The target is a DUF4265 domain-containing protein: MSKKYVVHEDPVVRTAGQYIAMADLAPFGFPDLWEQIWLGRREDGLFVMQCVPFRIYGLNLFDVVRLDEDDMLVEVVEKGGHRTLRALLEAGLAPQVFDEVAGGIAAQARSAGFALEWSGDRHAAIDVPGDGDSASLVAFMDAHEGAGTLFWEWSDAEPFQAPQRGTAC

The starting binder is a nanobody, numbered sequentially along its chain: EVQLVESGGGVVQPGGSLRLSCAASGFTLGIAAIYWYRQAAGIERELIASIRPYGETKYVDSVKGRFTISRDNSENTMYLQMNSLRAEDTGLYYCATPKLDFDDFSRVWGQGTLVTVSS

Predicted starting complex, target first:
């Protein structure tokens, strides 16, 4: 019943003075889970995404967002034009299969110029710029999905917007 | 906790139809990929159909045009409508979803439901 967190230990953007906020994953079926997000401050009081989200939908690297007074994500206010691929490696893979799949994802992402983050050793979040060519990476992941060694998805959805709060007391 | 329960299997003649159900609890169907696998005697499970969070469906060639995935978010249940069944469709049918935990990833499986196509 304690709140649990998805954290970005190695966010793809590293700058001095980064801002840390939280996103509530309850809208996605995880009522006790938050994702820690890394942001860059903008002069107008808005924030730019500086990590590749693992679990939240409708939010991508370089999207512009607004926070509430508690530093919780409220909404995406501008799209940055990026998309996110996620890959989830099957538990219990033989070591050689694990190395092939994880290494292949990393190699395909690097070859395409896509940044990526890992949550543990089995969950990858991969940034795809608007002009990025993901065909080779998707074909690789499709083959392994068919073999049952991973699941993958685009995290596309309507731009994130926190549920409207009830009246404060 | 994420749980999946398959139902709707049975015995049917070639050319017949069955509708399988995959009842989910612990998550909302509209945000997770759900997969159908089948396993014939003596072979490994094969992925046959999937539906993505945005409603995109995919099918292997052997079932394309005969099987249809759908969901009912009010009942948190996914369905596999199987038409024009053939003897080679006989097997144990499973639904599955990727479940993320904080420190681990695992695939959540149902128990399976048996489909037998025989004359």
């Amino acid at each position: 019943m304690s709140k649990k967190y998805v954290v970005h230990e190695d966010p793809v953007v590293r700058t001095a003075g980064q801002y840390i906020a939280m996103a509530d994953l309850a809208p996605f079926g995880f009522p006790d889970l938050w994702e820690q997000i890394w942001l860059g401050r903008r002069e107008d009081g808005l924030f730019v995404m500086q990590c590749v989200p693992f679990r939240i939908y409708g939010l991508n690297l370089f999207d512009v967002v607004r926070l509430d007074e508690d530093d919780m994500l409220v909404e995406v206010v501008e799209k940055g034009g990026h998309r996110t691929l996620r890959a989830l490696l099957e538990a219990g893979l033989a070591p050689q299969v694990f190395d092939e799949v994880a290494g292949g994802i990393a190699a395909q992402a690097r070859s395409a110029g896509f940044a990526l983050e890992w949550s543990g050793d089995r969950h990858a979040a991969i940034d795809v710029p608007g002009d990025g060519d993901s065909a080779s990476l998707v074909a690789f992941m499709d083959a392994h999905e068919g073999a049952g060694t991973l699941f993958w998805e685009w995290s596309d959805a309507e731009p994130f917007q926190a549920p409207q709060r009830g009246t404060a007391c | 906790e994420v749980q999946l329960v398959e139902s709707g299997g049975g015995v049917v003649q070639p050319g017949g139809s069955l509708r399988l159900s995959c009842a989910a609890s612990g998550f909302t169907l509209g945000i997770a990929a759900i997969y159908w696998y089948r396993q014939a005697a003596g072979i490994e499970r094969e992925l046959i159909a999937s539906i993505r969070p945005y409603g995109e469906t995919k099918y292997v060639d052997s079932v394309k045009g005969r099987f249809t995935i759908s969901r009912d978010n009010s009942e948190n249940t996914m369905y596999l409508q199987m038409n024009s069944l053939r003897a080679e469709d006989t097997g144990l049918y499973y639904c599955a979803t990727p479940k993320l935990d904080f420190d681990d990833f695992s695939r959540v499986w149902g128990q399976g439901t048996l489909v037998t196509v025989s004359s």

All structures and outcomes here are computed predictions rather than measurements.

The first trial makes Y35->R, Y54->R, F102->Y and D104->N in the starting binder, our baseline, which has no reliable modelled position on the target. Do these changes reduce affinity? Yes, predicted affinity decreases. The variant cannot be placed reliably either, so no contacts explain why.

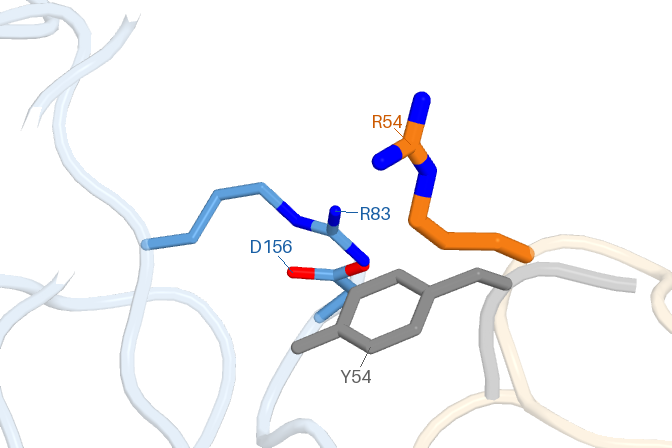
Y54->R near target R83 and D156, with the old binder overlaid on the new pose, the old side chain gray, the new one orange and target residues blue. The close-ups each come from a single predicted structure, whose polar contacts are dashed; only those that persist from model to model count as bonds in the text.

With R52->I, K58->H and L100->Y, does the binder hold more tightly or more loosely than the baseline? More loosely, the prediction says. There is still no trustworthy interface to interpret.

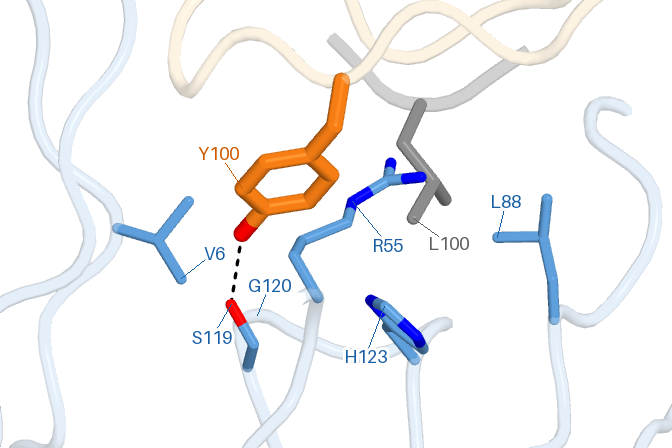
L100->Y with target V6, R55, L88 and H123.

How does a variant with A33->F, R52->K, L100->I and D104->E fare? It is predicted to fare far better, and becomes the baseline.

A definite interface appears. Binder F33 lies against target F151, W152 and E153, while binder K52 forms a salt bridge with target E145 and a hydrogen bond to the W152 backbone. In CDR3, I100 meets target F30 and L88, and E104 meets target A91. The new ring plausibly covers aromatic surface that alanine could not reach, though the four changes share the credit.

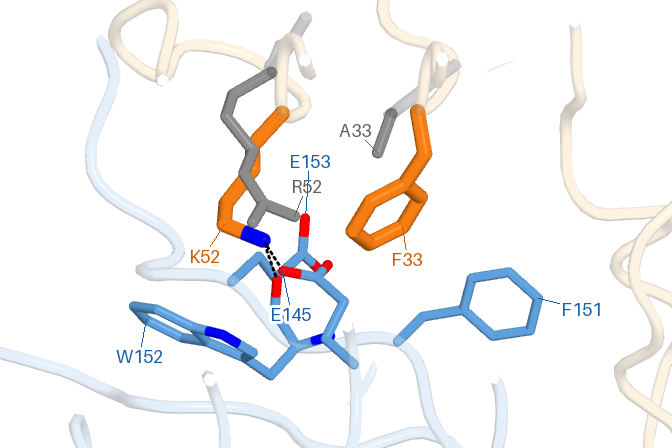
R52->K and A33->F with target E145, F151, W152 and E153.

Next, F33->Y alters that CDR1 ring, and F105->L replaces a CDR3 ring touching target L88, R122, H123 and F151. Does this variant hold on more tightly? Seemingly not; its predicted grip loosens sharply, and its placement becomes uncertain. The added hydroxyl or the lost ring may disturb packing around target F151.

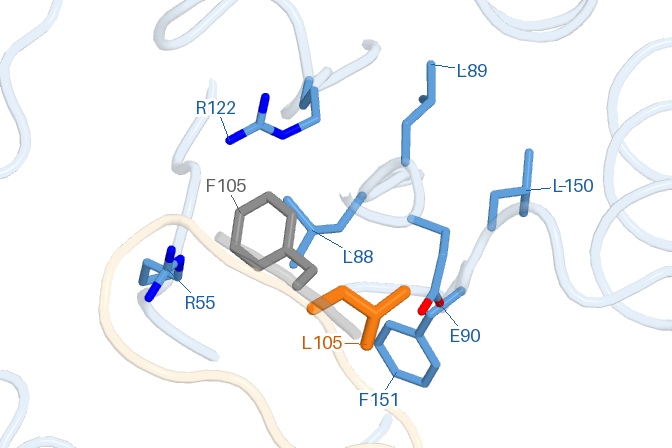
F105->L with target L88, R122 and F151.

Binder I31 touches target F28 and Y57, binder Y54 touches target Y57 and A157, and binder F102 rests on target K4, Y5, V6 and L33. Do I31->F, Y54->G and F102->G give better affinity? No, computed affinity is poorer. The new F31 reaches target P27, F28 and E158, but the glycines only graze the surface. Uncovering the patch around target Y5 and loosening two loops may outweigh any gain.

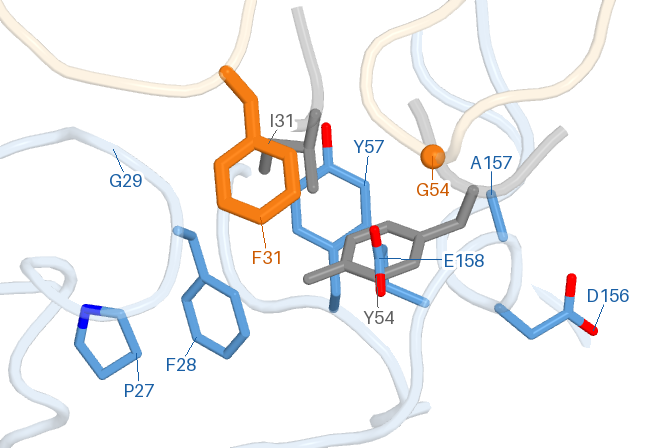
I31->F and Y54->G with target P27, F28, Y57 and E158.

Binder I100 sits on target F30 and L88, and binder S106 brushes target E90. Binder R107 forms a salt bridge with that glutamate and hydrogen bonds to the target backbone. Could I100->L, S106->D and R107->Y boost binding? No, they greatly reduce predicted binding. Binder Y107 keeps only a contact with target G148, and D106 brings negative charge near target E90. Trading attraction for repulsion is a likely contributor.

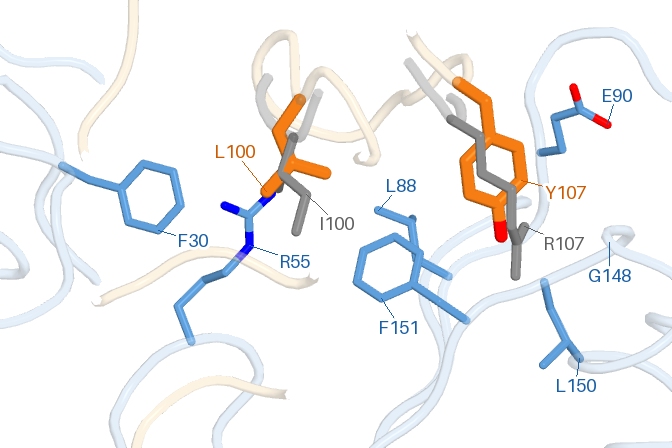
R107->Y and I100->L with target F30, L88, E90 and G148.

Binder Y35 hydrogen bonds to target E145 and leans on F151, while binder F102 covers the patch around target Y5. Do Y35->E and F102->L reduce affinity? Yes, modelled affinity drops steeply, and the binder has no dependable position. A glutamate where the tyrosine sat could repel target E145, although no contacts confirm this.

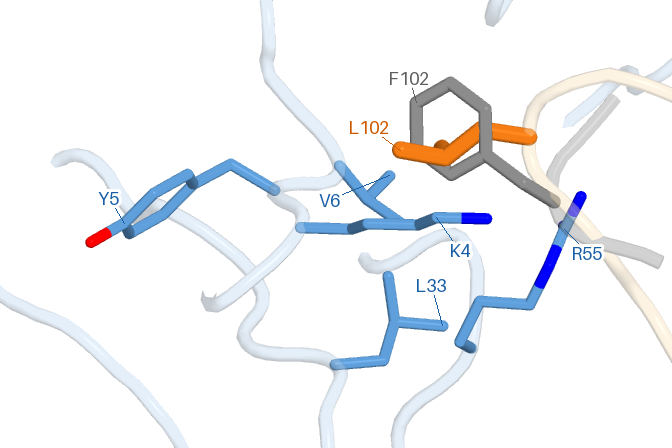
F102->L with target K4, Y5, V6, L33 and R55.

Binder F33 spans target F151 to E153, I100 meets target F30 and L88, and the D101 backbone bonds to target R55. With F33->M, I100->V and D101->E, is binding tighter or looser? Much looser, by prediction. Valine keeps the same partners, but binder M33 and K52 no longer rest against target W152, and E101 scarcely reaches target R55. Flexible methionine may be a poor substitute for a flat ring.

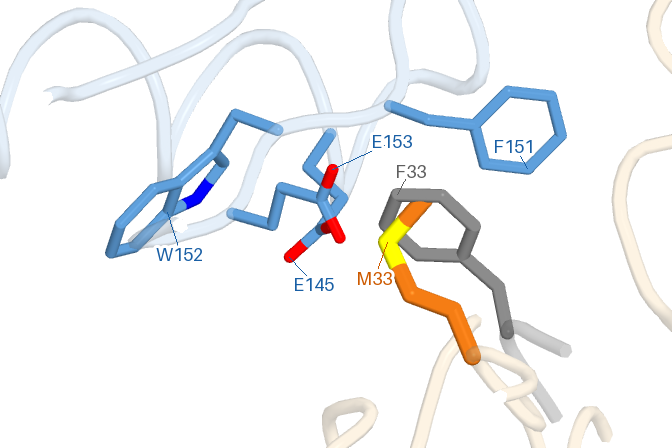
F33->M with target E145, F151, W152 and E153.

K52->T replaces the lysine bonded to target E145 and W152, Y54->M a ring on target Y57 and A157, and P98->V a proline on target F151. How does this variant fare? Far worse, in the computation. Binder M54 and V98 keep their predecessors' partners, but T52 touches only target E153. Threonine is short and uncharged, so the missing salt bridge and hydrogen bond are the leading suspects.

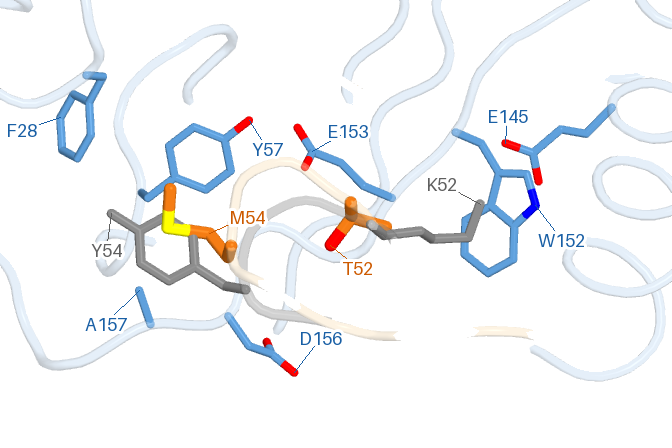
Y54->M and K52->T with target Y57, E145, W152, E153 and A157.

F105->T removes the ring among target L88, R122, H123 and F151, and R107->I removes the arginine paired with target E90. Does the binder hold on more tightly? Seemingly not; its modelled grip loosens. Binder T105 keeps target L88 and a backbone bond to A91, while binder I107 touches target E90 and F151 without polar bonds. Less buried surface and fewer bonds probably both matter.

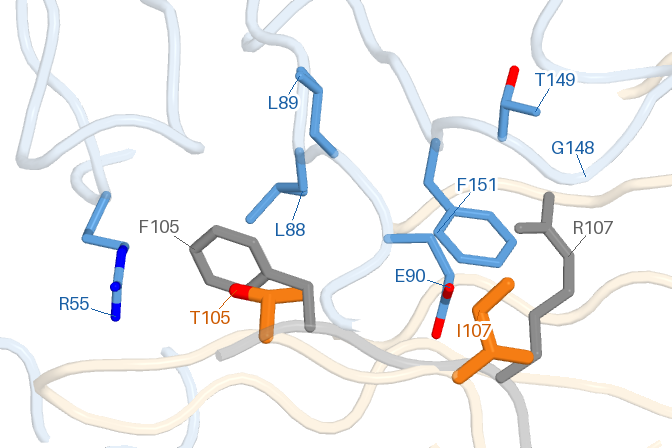
F105->T and R107->I with target L88, E90, G148 and F151.

Binder I31 touches target F28 and Y57, binder F33 and Y35 share target F151, and binder F102 lies by target Y5. Do I31->T, F33->Y, Y35->F and F102->Y give better affinity? No, predicted affinity is far poorer, with no convincing placement. The aromatic swaps look mild, but they remove the hydroxyl bonded to target E145 and add two that may be costly to bury.

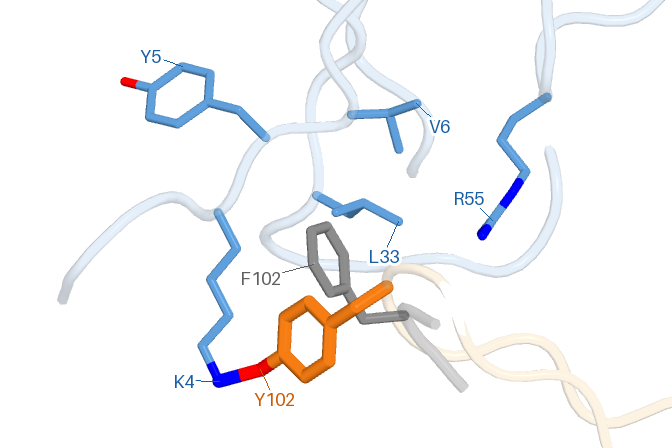
F102->Y with target K4, Y5, V6, L33 and R55.

F33->Y and F105->L again alter two rings on target F151, now with D101->S at a residue whose backbone bonds to target R55. Could this combination boost binding? No, computed binding falls a long way. The interface is again too uncertain to read, and serine evidently does not rescue the pair.

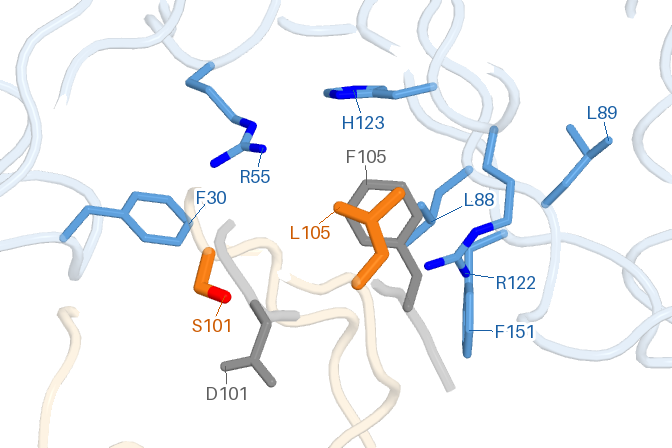
F105->L and D101->S with target R55, L88, R122, H123 and F151.

Binder Y54 touches target Y57 and A157, binder P98 touches target F151, and binder D103 has no consistent partner. Do Y54->A, P98->V and D103->N reduce affinity? No, predicted affinity increases, and all three changes join the baseline.

Binder N103 now hydrogen bonds to target R55 and S119, including the serine's backbone. The small A54 still reaches target Y57, and V98 stays on target F151. Unlike aspartate, asparagine can donate hydrogen bonds as well as accept them, which may explain the gain, though that change is not tested alone.

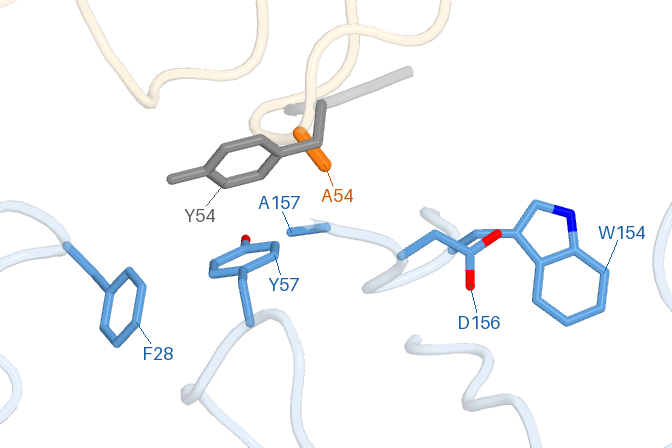
Y54->A with target F28, Y57, W154, D156 and A157.

In this baseline, binder F33 touches target L88 as well as F151 to E153, F102 rests on target K4, Y5 and L33, and S106 skims target E90. With F33->I, F102->Y and S106->N, does it bind more tightly or more loosely? Far more loosely, the prediction says, and no settled arrangement emerges. Branched isoleucine may fit poorly where the ring lay, and the new hydroxyl at 102 could also interfere.

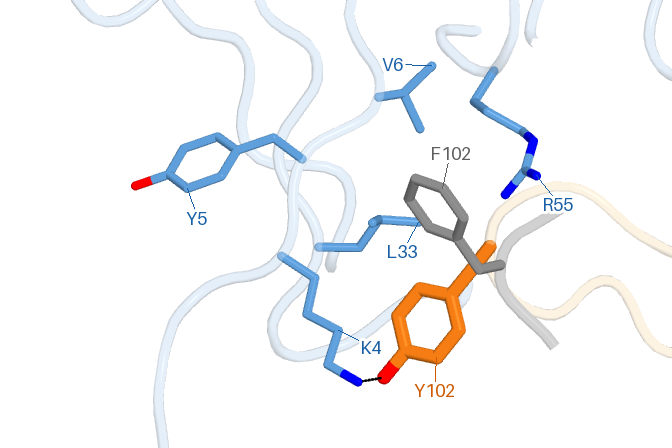
F102->Y with target K4, Y5, V6, L33 and R55.

Binder L29 makes no lasting contact, and binder E56 only brushes target W154. How does a variant with L29->V and E56->Q fare? It is predicted to fare better, and becomes the baseline. Binder V29 still has no partner, and Q56 just grazes target W154 and D156. These contacts explain little, though removing a negative charge near target D156 might ease repulsion.

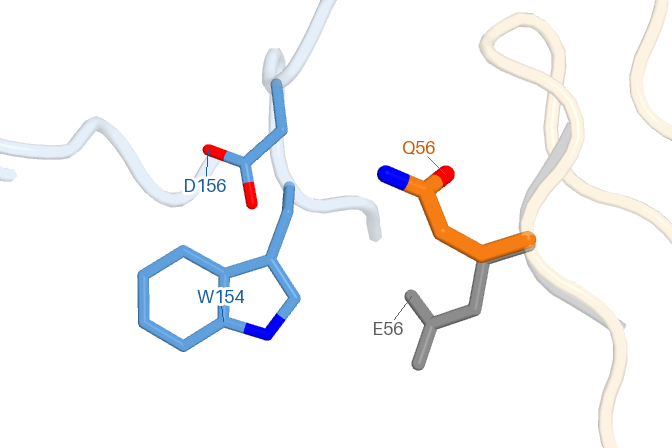
E56->Q with target W154 and D156.

Binder I31 now skims target P27 to G29, and S106 skims target E90. Binder V98 and R107 both touch target F151, the arginine also meeting G148. With I31->M, V98->Y, S106->F and R107->N, does the binder hold on more tightly? Seemingly not; its computed grip is much weaker.

The new contacts look attractive: binder Y98 reaches target L88, E90 and A91, M31 settles on target F28 and Y57, and N107 bonds to target E90. However, binder I100 leaves target F30, and binder F102 leaves target Y5. The added bulk may shift CDR3 away from contacts that matter more.

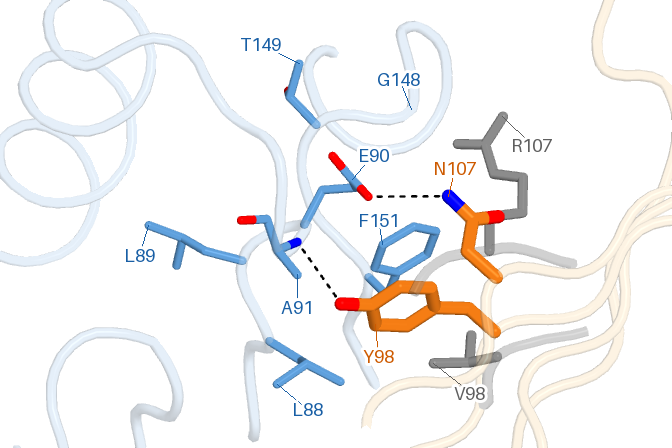
V98->Y and R107->N with target L88, E90, A91, G148 and F151.

F33->V shrinks the side chain lying on target L88, F151 and E153, and S106->N alters the serine near target E90. Do they give better affinity than the baseline? No, modelled affinity is much poorer. Binder V33 keeps only target F151, N106 has no regular partner, and binder Y35, P53 and A54 also lose contacts. Valine is probably too small to support this part of the interface.

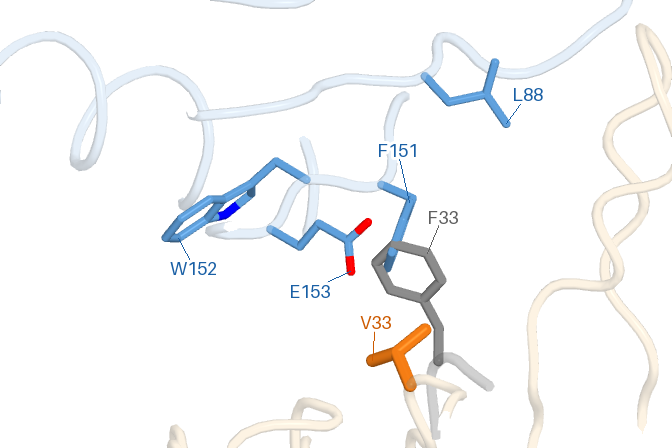
F33->V with target L88, F151, W152 and E153.

The best design overall carries L29->V, A33->F, R52->K, Y54->A, E56->Q, P98->V, L100->I, D103->N and D104->E. It has a confidently modelled interface and is predicted to bind far better than the start.

Its sequence is: EVQLVESGGGVVQPGGSLRLSCAASGFTVGIAFIYWYRQAAGIERELIASIKPAGQTKYVDSVKGRFTISRDNSENTMYLQMNSLRAEDTGLYYCATVKIDFNEFSRVWGQGTLVTVSS

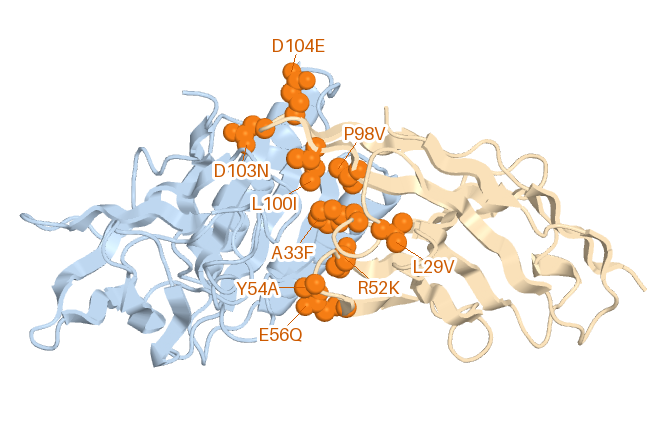
The final complex, with the target pale blue, the binder pale orange and side chains that differ from the start as orange spheres.

So what does this target want? The predictions favor hydrophobic cover for target F151 and L88, supplied by phenylalanines at binder positions 33 and 105, with compact V98 and long R107 also on F151. Further along CDR3, they favor isoleucine at 100 against target F30 and phenylalanine at 102 against target Y5 and L33. A small alanine at binder 54 suffices beside target Y57.

Around that core, they favor matched polar groups: binder Y35 and K52 for target E145, binder K58 for target D142, and binder N103 for target R55 and S119. They disfavor replacing binder F33, F102 or F105, even with similar residues, shortening K52, giving up R107, or placing acids near target E90 and E145. Since every trial combines changes, each single-position preference remains an inference.